# Side-chain changes in a minibinder against an Actinophytocola DUF4242 protein

Target sequence: MGGHGEREIGTPVGISPLLTQSRSGHTSDVDKHFIIDWTLPPSPLVDLHAAHRAIDEAGRRLTAEGEQVRCVYSTYAPSQHRWICLFAAASEDAVRKVHEIAQLPVPRIVAAIDLSLGDRQPT

Starting binder sequence: SIKEELKKKYKDPKKFKKFLKKFEKFVEENPEEALEIIEEVLKEPKKPKPTPEAHFTLWNLKRRIKEAQ

Folding the sequences together gives this model.
């Protein structure tokens, strides 16, 4: 009884059970995106790595509570002092709550379409 | 009080910048009280709200106080 065991398949066509193995109802796809854009002071008074970790931690907390939100892309341009983040979230309110939990300033939140990251492929 | 001075000045970038030296000295002399003041200011949006620059500055000071403890 080793290996693959050819089960019940016989009539249905085109659907492979192996391709759906990782799919789960508890893993909701988040299809909305939001952009945050800060211009920071020229001085390195803000520990941006710590700020990013606080945001990331708040997002994981809210997601565990059922409110989907995570920072997908976070980048800082030193010559322009610009900190830009892309969030994948259920709503603008979720992004706002992340900042409140992190005790960071609540930014202007702009709805966006992620042209490069909008389709999740791997797990 | 130093808390009331902070709240009066954190909404104006020029006034906050001038006040910051005084507040940093207060932090050095009274780190636990300074931490309480900063956490109160950052916990809920107050009206008038601090400028983003003042908010980030206070947020970073909070982290430095905690790291020194």
């Amino acid at each position: 009884m080793g290996g693959h065991g050819e089960r019940e398949i016989g009539t249905p066509v085109g659907i492979s059970p192996l391709l759906t193995q990782s799919r789960s109802g508890h893993t909701s796809d988040v299809d909305k995106h939001f952009i945050i854009d800060w211009t920071l002071p020229p001085s390195p008074l803000v520990d941006l790595h710590a700020a990013h970790r606080a945001i990331d931690e708040a997002g994981r907390r809210l997601t565990a509570e059922g409110e989907q939100v995570r920072c997908v892309y976070s980048t800082y341009a030193p010559s322009q002092h610009r900190w830009i983040c892309l969030f994948a979230a259920a709503s603008e309110d979720a992004v706002r709550k992340v900042h409140e939990i992190a005790q960071l300033p609540v930014p202007r939140i702009v709805a966006a379409i992620d042209l490069s990251l909008g389709d999740r492929q791997p797990t | 009080s130093i808390k009331e001075e902070l709240k009066k000045k954190y909404k104006d970038p020029k006034k906050f910048k001038k006040f910051l030296k005084k507040f940093e000295k207060f932090v050095e002399e009274n780190p636990e009280e300074a931490l309480e003041i900063i956490e109160e200011v950052l916990k809920e949006p107050k009206k008038p709200k601090p400028t983003p620059e003042a908010h980030f500055t206070l947020w970073n000071l909070k982290r430095r106080i905690k790291e020194a403890q």

The target was a DUF4242 domain-containing protein from Actinophytocola sp., possibly a single domain of it, and the binder was a helical protein of 69 residues. All structures, and the effect of every change, were inferred by computation rather than measured.

The site on the target combined strand residues Trp38, Leu40 and Trp83, a loop running from Pro41 to Asp47, and helical residues Ala50 and Ala51. It was bordered by Ala102 and the loop that follows it, Gln103, Leu104 and Pro105. The binder faced this largely nonpolar surface with its fourth helix, while its third helix lay near target Gln103. Each design made one change to the running best, initially the starting sequence.

## The Gln103 edge and the alanine patch

Design 1 introduced L42K in the third helix, where binder Leu42 only grazed target Gln103. Predicted affinity decreased sharply, and no reliable pose was found. So faint a contact hardly explained the loss; the leucine may have helped hold the binder's helices together, a role poorly suited to a charged lysine.

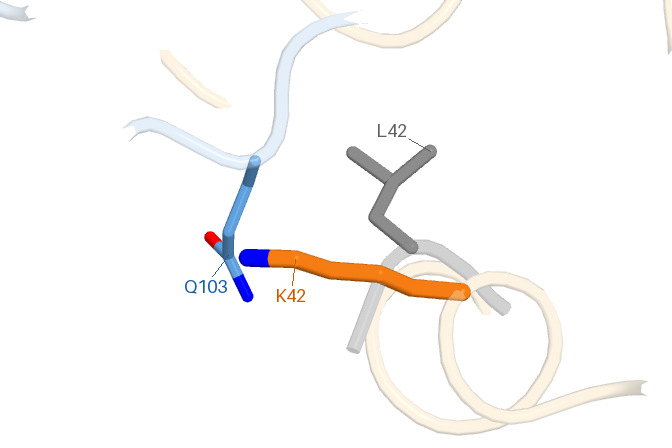
L42K laid onto the earlier design's pose near target Gln103, with the old side chain in gray, the new one in orange and target residues in blue. Dashes in these pictures mark polar contacts in a single prediction; the description keeps to bonds found in a majority of the models.

Design 2 carried W59A in the fourth helix. Binder Trp59 had rested against target Ala50, Ala51, Gln103 and Leu104 and hydrogen-bonded to the backbone of Ala102. Computed binding went down. Ala59 barely reached Gln103, and the binder shifted, bringing its Phe56 against target Pro41, Leu48 and Ala51. These contacts apparently could not compensate for the missing indole ring and its hydrogen bond.

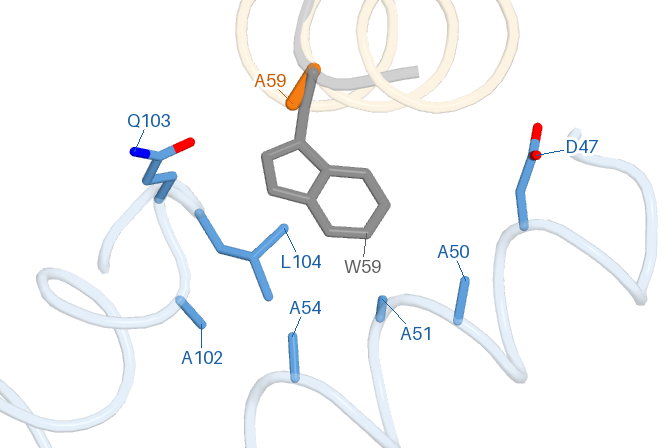
W59A with target Ala50, Ala51, Ala102, Gln103 and Leu104.

In design 3, H55Y replaced a fourth-helix histidine that hydrogen-bonded to the backbone of target Gln103 and lay against Leu104 and Pro105. The change was computed to be strongly unfavorable, leaving no credible complex. Tyrosine can form hydrogen bonds, but its hydroxyl lies farther out than the histidine nitrogens and probably could not meet the same backbone group.

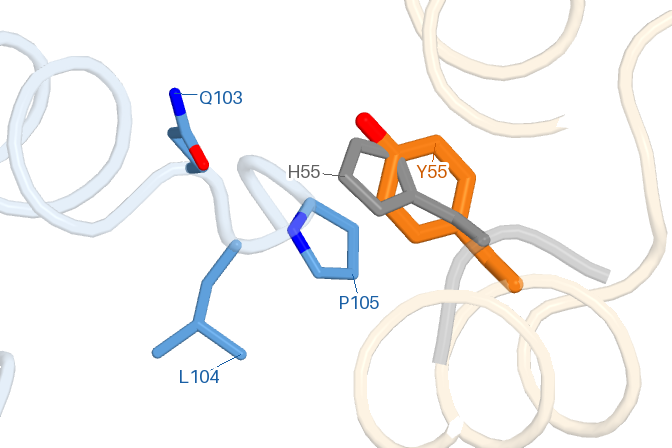
H55Y with target Gln103, Leu104 and Pro105.

Design 4 placed serine, through W59S, where the binder's indole had bridged target Ala50 and Leu104. It underperformed badly in silico, and its placement on the target was uncertain. Serine was presumably too short to cover the nonpolar patch or to reach Ala102.

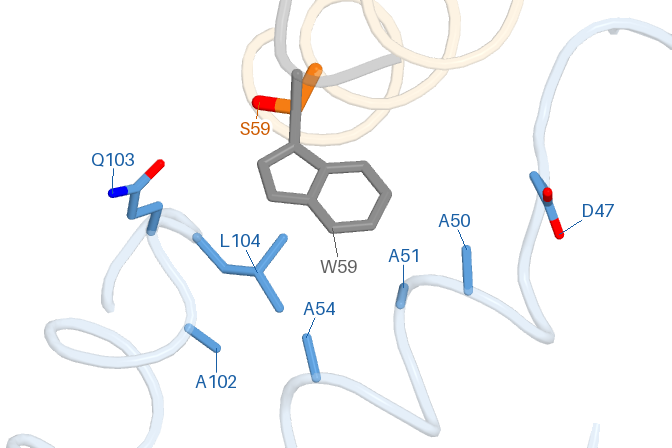
W59S with target Ala50, Ala51, Ala102 and Leu104.

Design 5, W59E, exchanged the same tryptophan and its bond to target Ala102 for an acidic side chain. Predicted affinity was far lower, with no dependable binding mode. A carboxylate cannot donate a hydrogen bond to a backbone carbonyl, and it would be costly to bury among alanines and leucine near target Asp47.

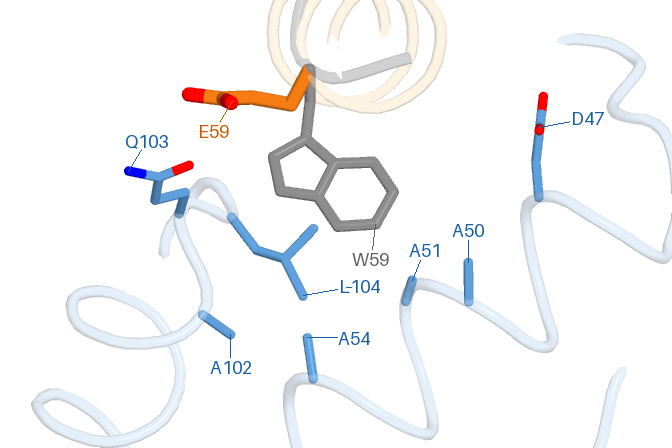
W59E with target Asp47, Ala50, Ala51, Ala102 and Leu104.

## The hydrophobic pocket and its borders

Design 6 made the change F56Q. Binder Phe56, in the fourth helix, had occupied a pocket lined by target Trp38, Leu40, Val46, Trp83, Leu104 and Pro105. Computed binding dropped steeply, and the complex could not be modelled with confidence. A glutamine amide would likely give up its water here without finding polar partners in return.

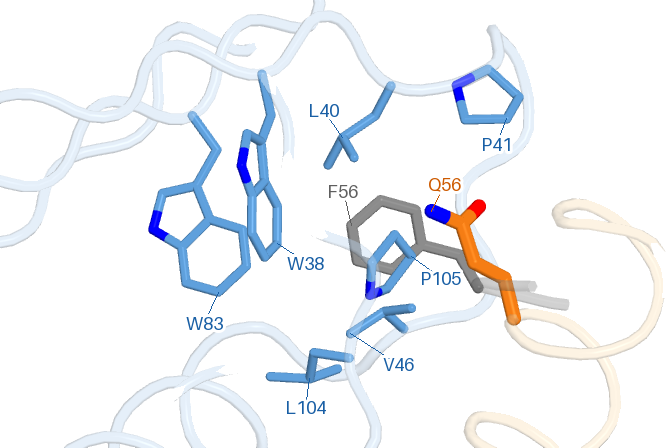
F56Q with target Trp38, Leu40, Val46, Trp83, Leu104 and Pro105.

Design 7 put a branched aliphatic residue, through F56I, in place of the ring that spanned the pocket from target Trp38 to Leu104. Predicted affinity was lower. Ile56 still touched Trp38, Leu40, Val46 and Pro105 and added Pro41, but it lost Trp83 and Leu104. Nonpolar character seemed enough to preserve a pose, although the smaller side chain filled the pocket less well.

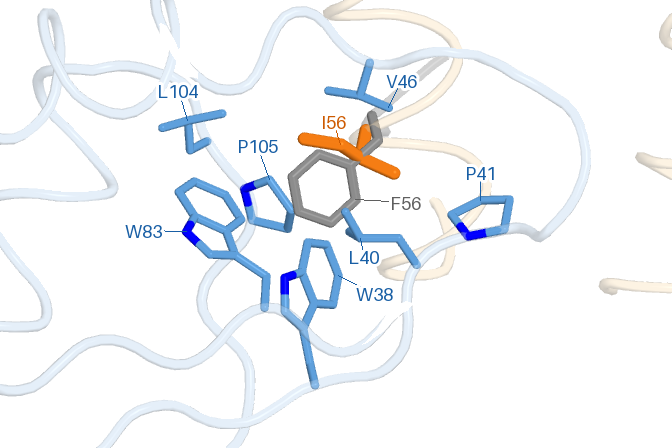
F56I with target Trp38, Leu40, Pro41, Val46, Trp83, Leu104 and Pro105.

In design 8, H55F substituted a phenyl ring for the binder imidazole bonded to the target's Gln103 backbone. The design underperformed by a wide margin in silico and yielded no trustworthy pose. Phenylalanine cannot make that bond, and together with the tyrosine result this suggested that aromatic contact with Leu104 and Pro105 was insufficient.

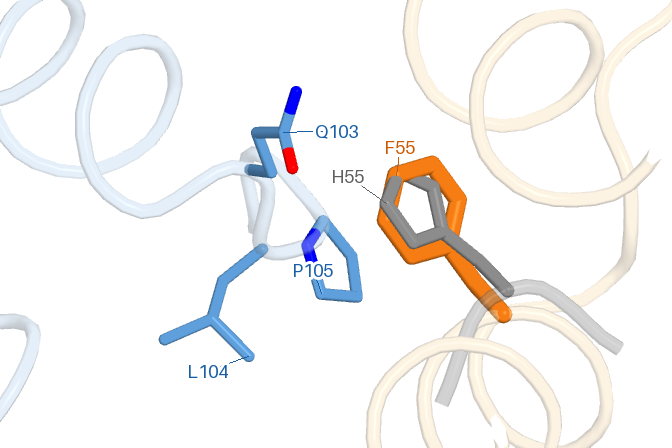
H55F with target Gln103, Leu104 and Pro105.

Design 9 carried W59Y, placing another aromatic residue where binder Trp59 covered target Ala50 and Ala51 and bonded to Ala102. Predicted affinity decreased greatly, and no convincing arrangement emerged. The position seemed to depend on the indole's breadth and the placement of its NH group. Why tyrosine fared worse than alanine was not evident from the contacts.

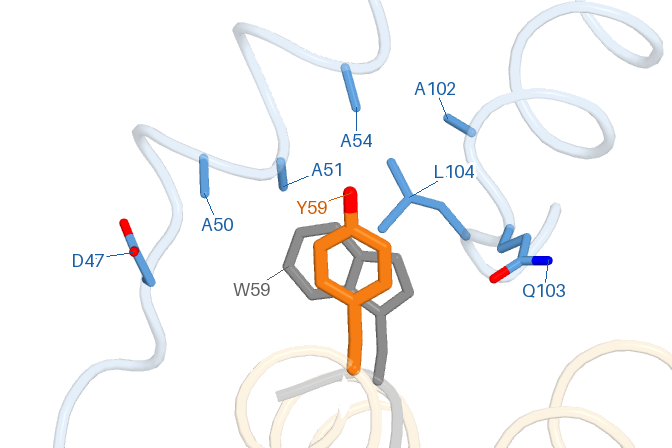
W59Y with target Ala50, Ala51, Ala102, Gln103 and Leu104.

## The Asp47 loop

Design 10 introduced N60R in the fourth helix. Binder Asn60 had hydrogen-bonded to the backbone of target Leu45 and Asp47 and touched Leu45 and Val46. Predicted affinity was essentially unchanged. Arg60 formed a salt bridge with Asp47 and contacted Ser43, while binder Phe56 traded target Trp83 for Pro41 and Leu48. The salt bridge may simply have offset the lost backbone bonds. Asn60 was retained.

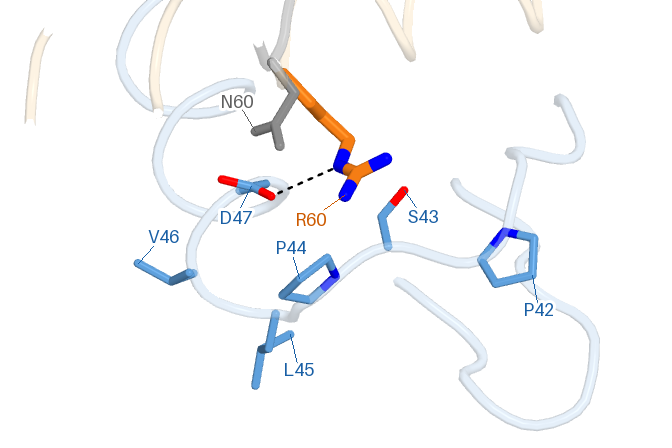
N60R with target Ser43, Leu45, Val46 and Asp47.

## The third helix and the surface around Gln103

In design 11, L42V shortened the binder leucine that had skimmed target Gln103. Predicted affinity increased, and this design became the running best. Val42 and its neighbor Lys43 both rested against Gln103, while binder Phe56 gained target Pro41 and Ala51 and lost Trp83 and Pro105. A shorter nonpolar side chain may have let the third helix settle closer to the target.

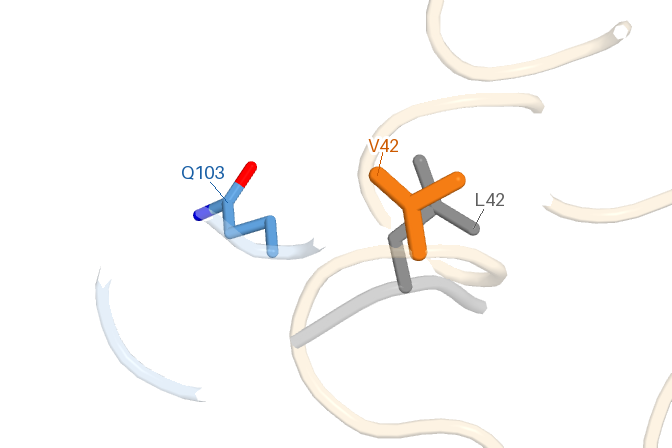
L42V with target Gln103.

Design 12, V42I, added a methyl group to the binder valine now lying against target Gln103. The change was computed to be unfavorable. Ile42 kept that contact, but binder Phe56 returned from target Pro41 and Ala51 to Trp83 and Pro105. Binder Arg63 lost its salt bridge with target Asp47 and came near the like-charged Arg53. Like leucine, isoleucine may have been slightly too bulky for the seating that valine allowed.

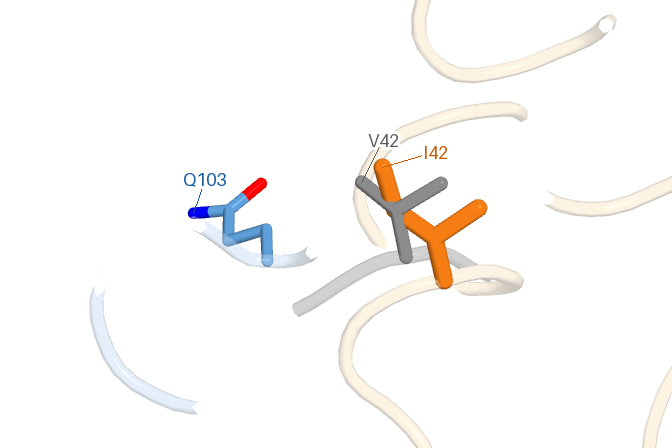
V42I with target Gln103.

Design 13 applied H55Y to the Val42 background, where binder His55 still bonded to the Gln103 backbone beside target Leu104 and Pro105. Computed binding fell far below that of the running best, with no reliable pose. The larger ring again appeared unable to reproduce the histidine's geometry.

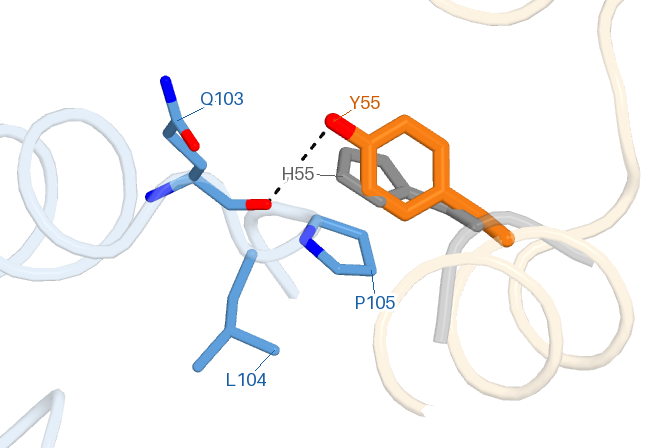
H55Y with target Gln103, Leu104 and Pro105.

Design 14 made W59A in the same background, where binder Trp59 reached target Ala54 as well as its earlier partners. Predicted affinity was much lower. Unlike design 2, this one had no credible pose, possibly because the adjusted interface leaned more heavily on the indole.

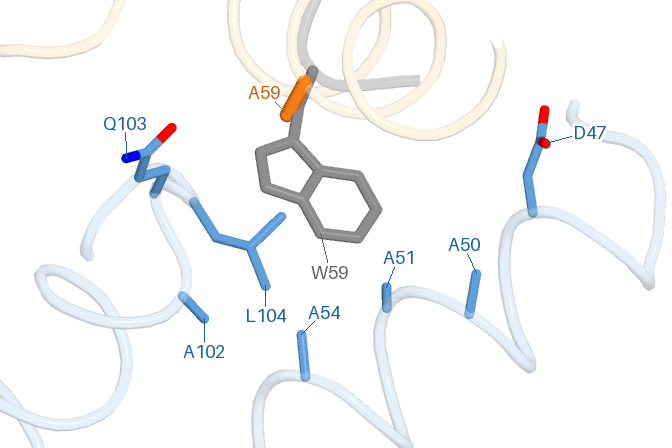
W59A with target Ala50, Ala51, Ala54, Ala102, Gln103 and Leu104.

In design 15, K43E reversed the charge of the third-helix lysine that touched target Gln103. The change was computed to be highly unfavorable, and the binder's position became uncertain. Contact with a neutral glutamine did not readily explain this. Repulsion from the binder's own Glu39, Glu40 and Glu44 might have disturbed the helix.

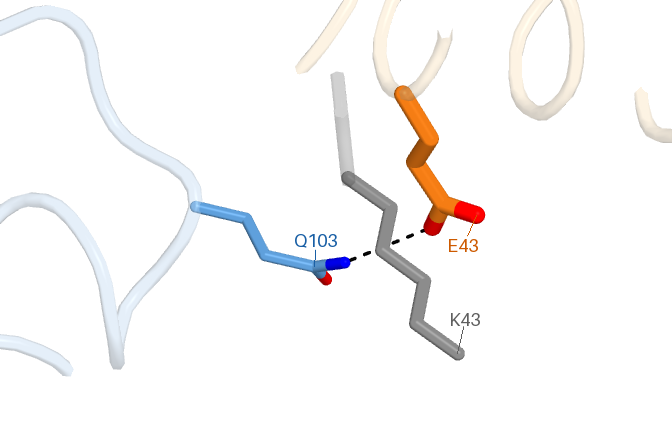
K43E with target Gln103.

Design 16 brought W59S into the Val42 background, removing the binder ring that extended from target Ala54 to Leu104. It underperformed severely in silico, without a well-defined complex. As before, a small hydroxyl side chain probably replaced neither the buried surface nor the bond to Ala102.

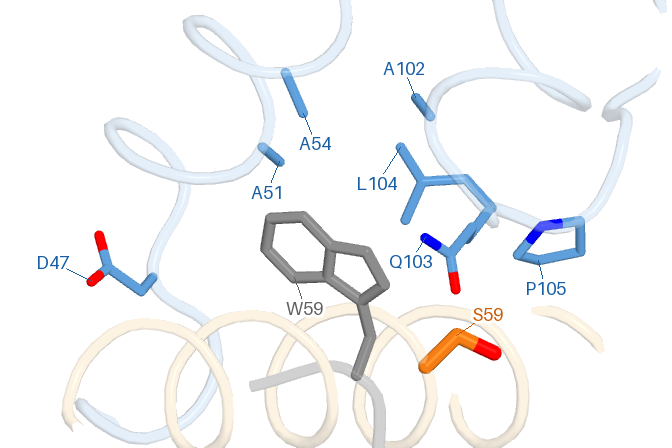
W59S with target Ala51, Ala54, Ala102, Gln103 and Leu104.

## The fourth helix, from Ala50 to Pro105

Design 17 introduced R63V near the binder's C-terminus, where Arg63 formed a salt bridge with target Asp47 and lay against Ala50. It outperformed the running best in silico and took its place. Val63 kept the Ala50 contact without the salt bridge. Binder Phe56 moved from target Pro41 and Ala51 toward Val46, Trp83 and Pro105, and binder Lys43 left Gln103. A compact nonpolar residue may have suited Ala50 better than a flexible cation, which in some earlier models had approached target Arg53.

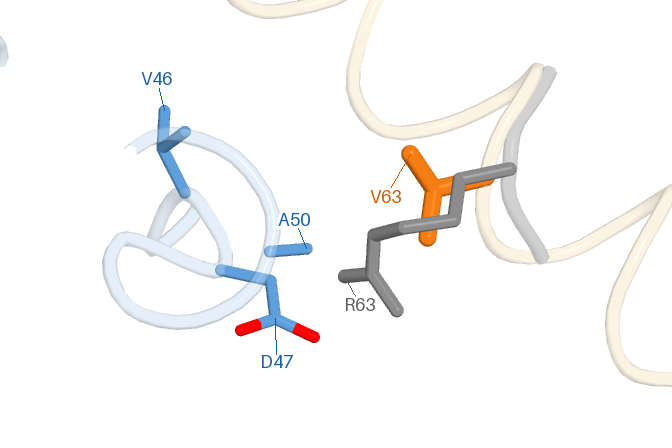
R63V with target Val46, Asp47 and Ala50.

Design 18 made F56L in the binder carrying both valines, where Phe56 touched target Trp38, Leu40, Val46, Trp83, Leu104 and Pro105. Computed binding went down. Leu56 retained only Val46 and Pro105, and binder Thr57 lost contact with target Pro44. As with isoleucine, an aliphatic side chain seemed unable to fill the space taken by the flat ring.

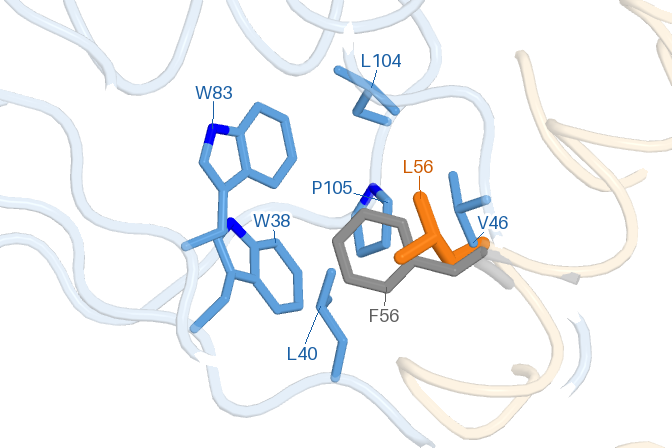
F56L with target Trp38, Leu40, Val46, Trp83, Leu104 and Pro105.

Design 19 carried H55E, replacing the binder histidine that bonded to the Gln103 backbone and touched target Leu104 and Pro105. Predicted affinity decreased markedly, and no dependable pose was obtained. Glutamate would lack the ring's hydrogen-bond donor and would put a charge against nonpolar residues, either of which could account for the loss.

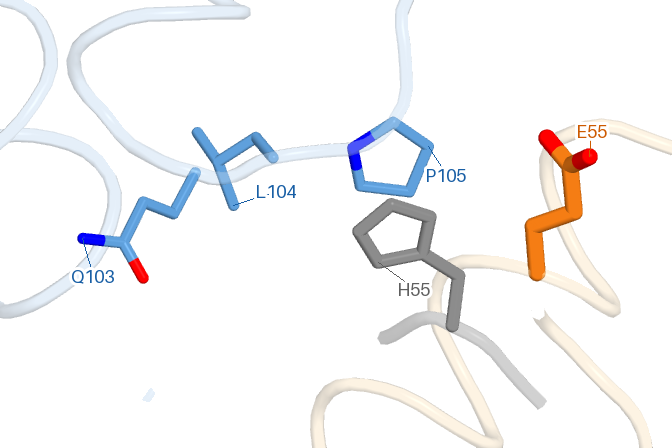
H55E with target Gln103, Leu104 and Pro105.

## The resulting interface

The best overall was design 17, which combined L42V and R63V. Its predicted affinity was far higher than that of the starting binder, and its interface was modelled with confidence.

Final binder sequence: SIKEELKKKYKDPKKFKKFLKKFEKFVEENPEEALEIIEEVVKEPKKPKPTPEAHFTLWNLKVRIKEAQ

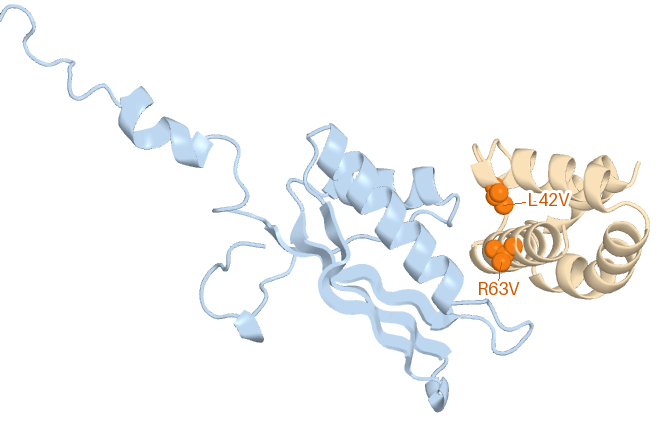
The whole final complex, with the target in pale blue, the binder in pale orange and the side chains that differ from the start as orange spheres.

The predictions favored an interface carried by three residues of the binder's fourth helix. Position 56 called for phenylalanine in the pocket lined by target Trp38, Leu40, Val46, Trp83, Leu104 and Pro105, where aliphatic residues were poorer and glutamine much poorer. Position 59 called for tryptophan, covering target Ala50 and Ala51 and bonding to the Ala102 backbone. Position 55 called for histidine, a compact ring bonded to the Gln103 backbone. No replacement tried at these positions was tolerated, including other aromatic residues at 55 and 59.

Around this core, the predictions favored valine at binder position 42, beside target Gln103, and at 63, over Ala50. Position 60 accepted asparagine or arginine, and a salt bridge to target Asp47 offered no clear advantage from either 60 or 63. The computed results argued against larger or charged side chains at binder position 42, glutamate at 43, and any change that left the target's nonpolar center unfilled or placed a charge against it.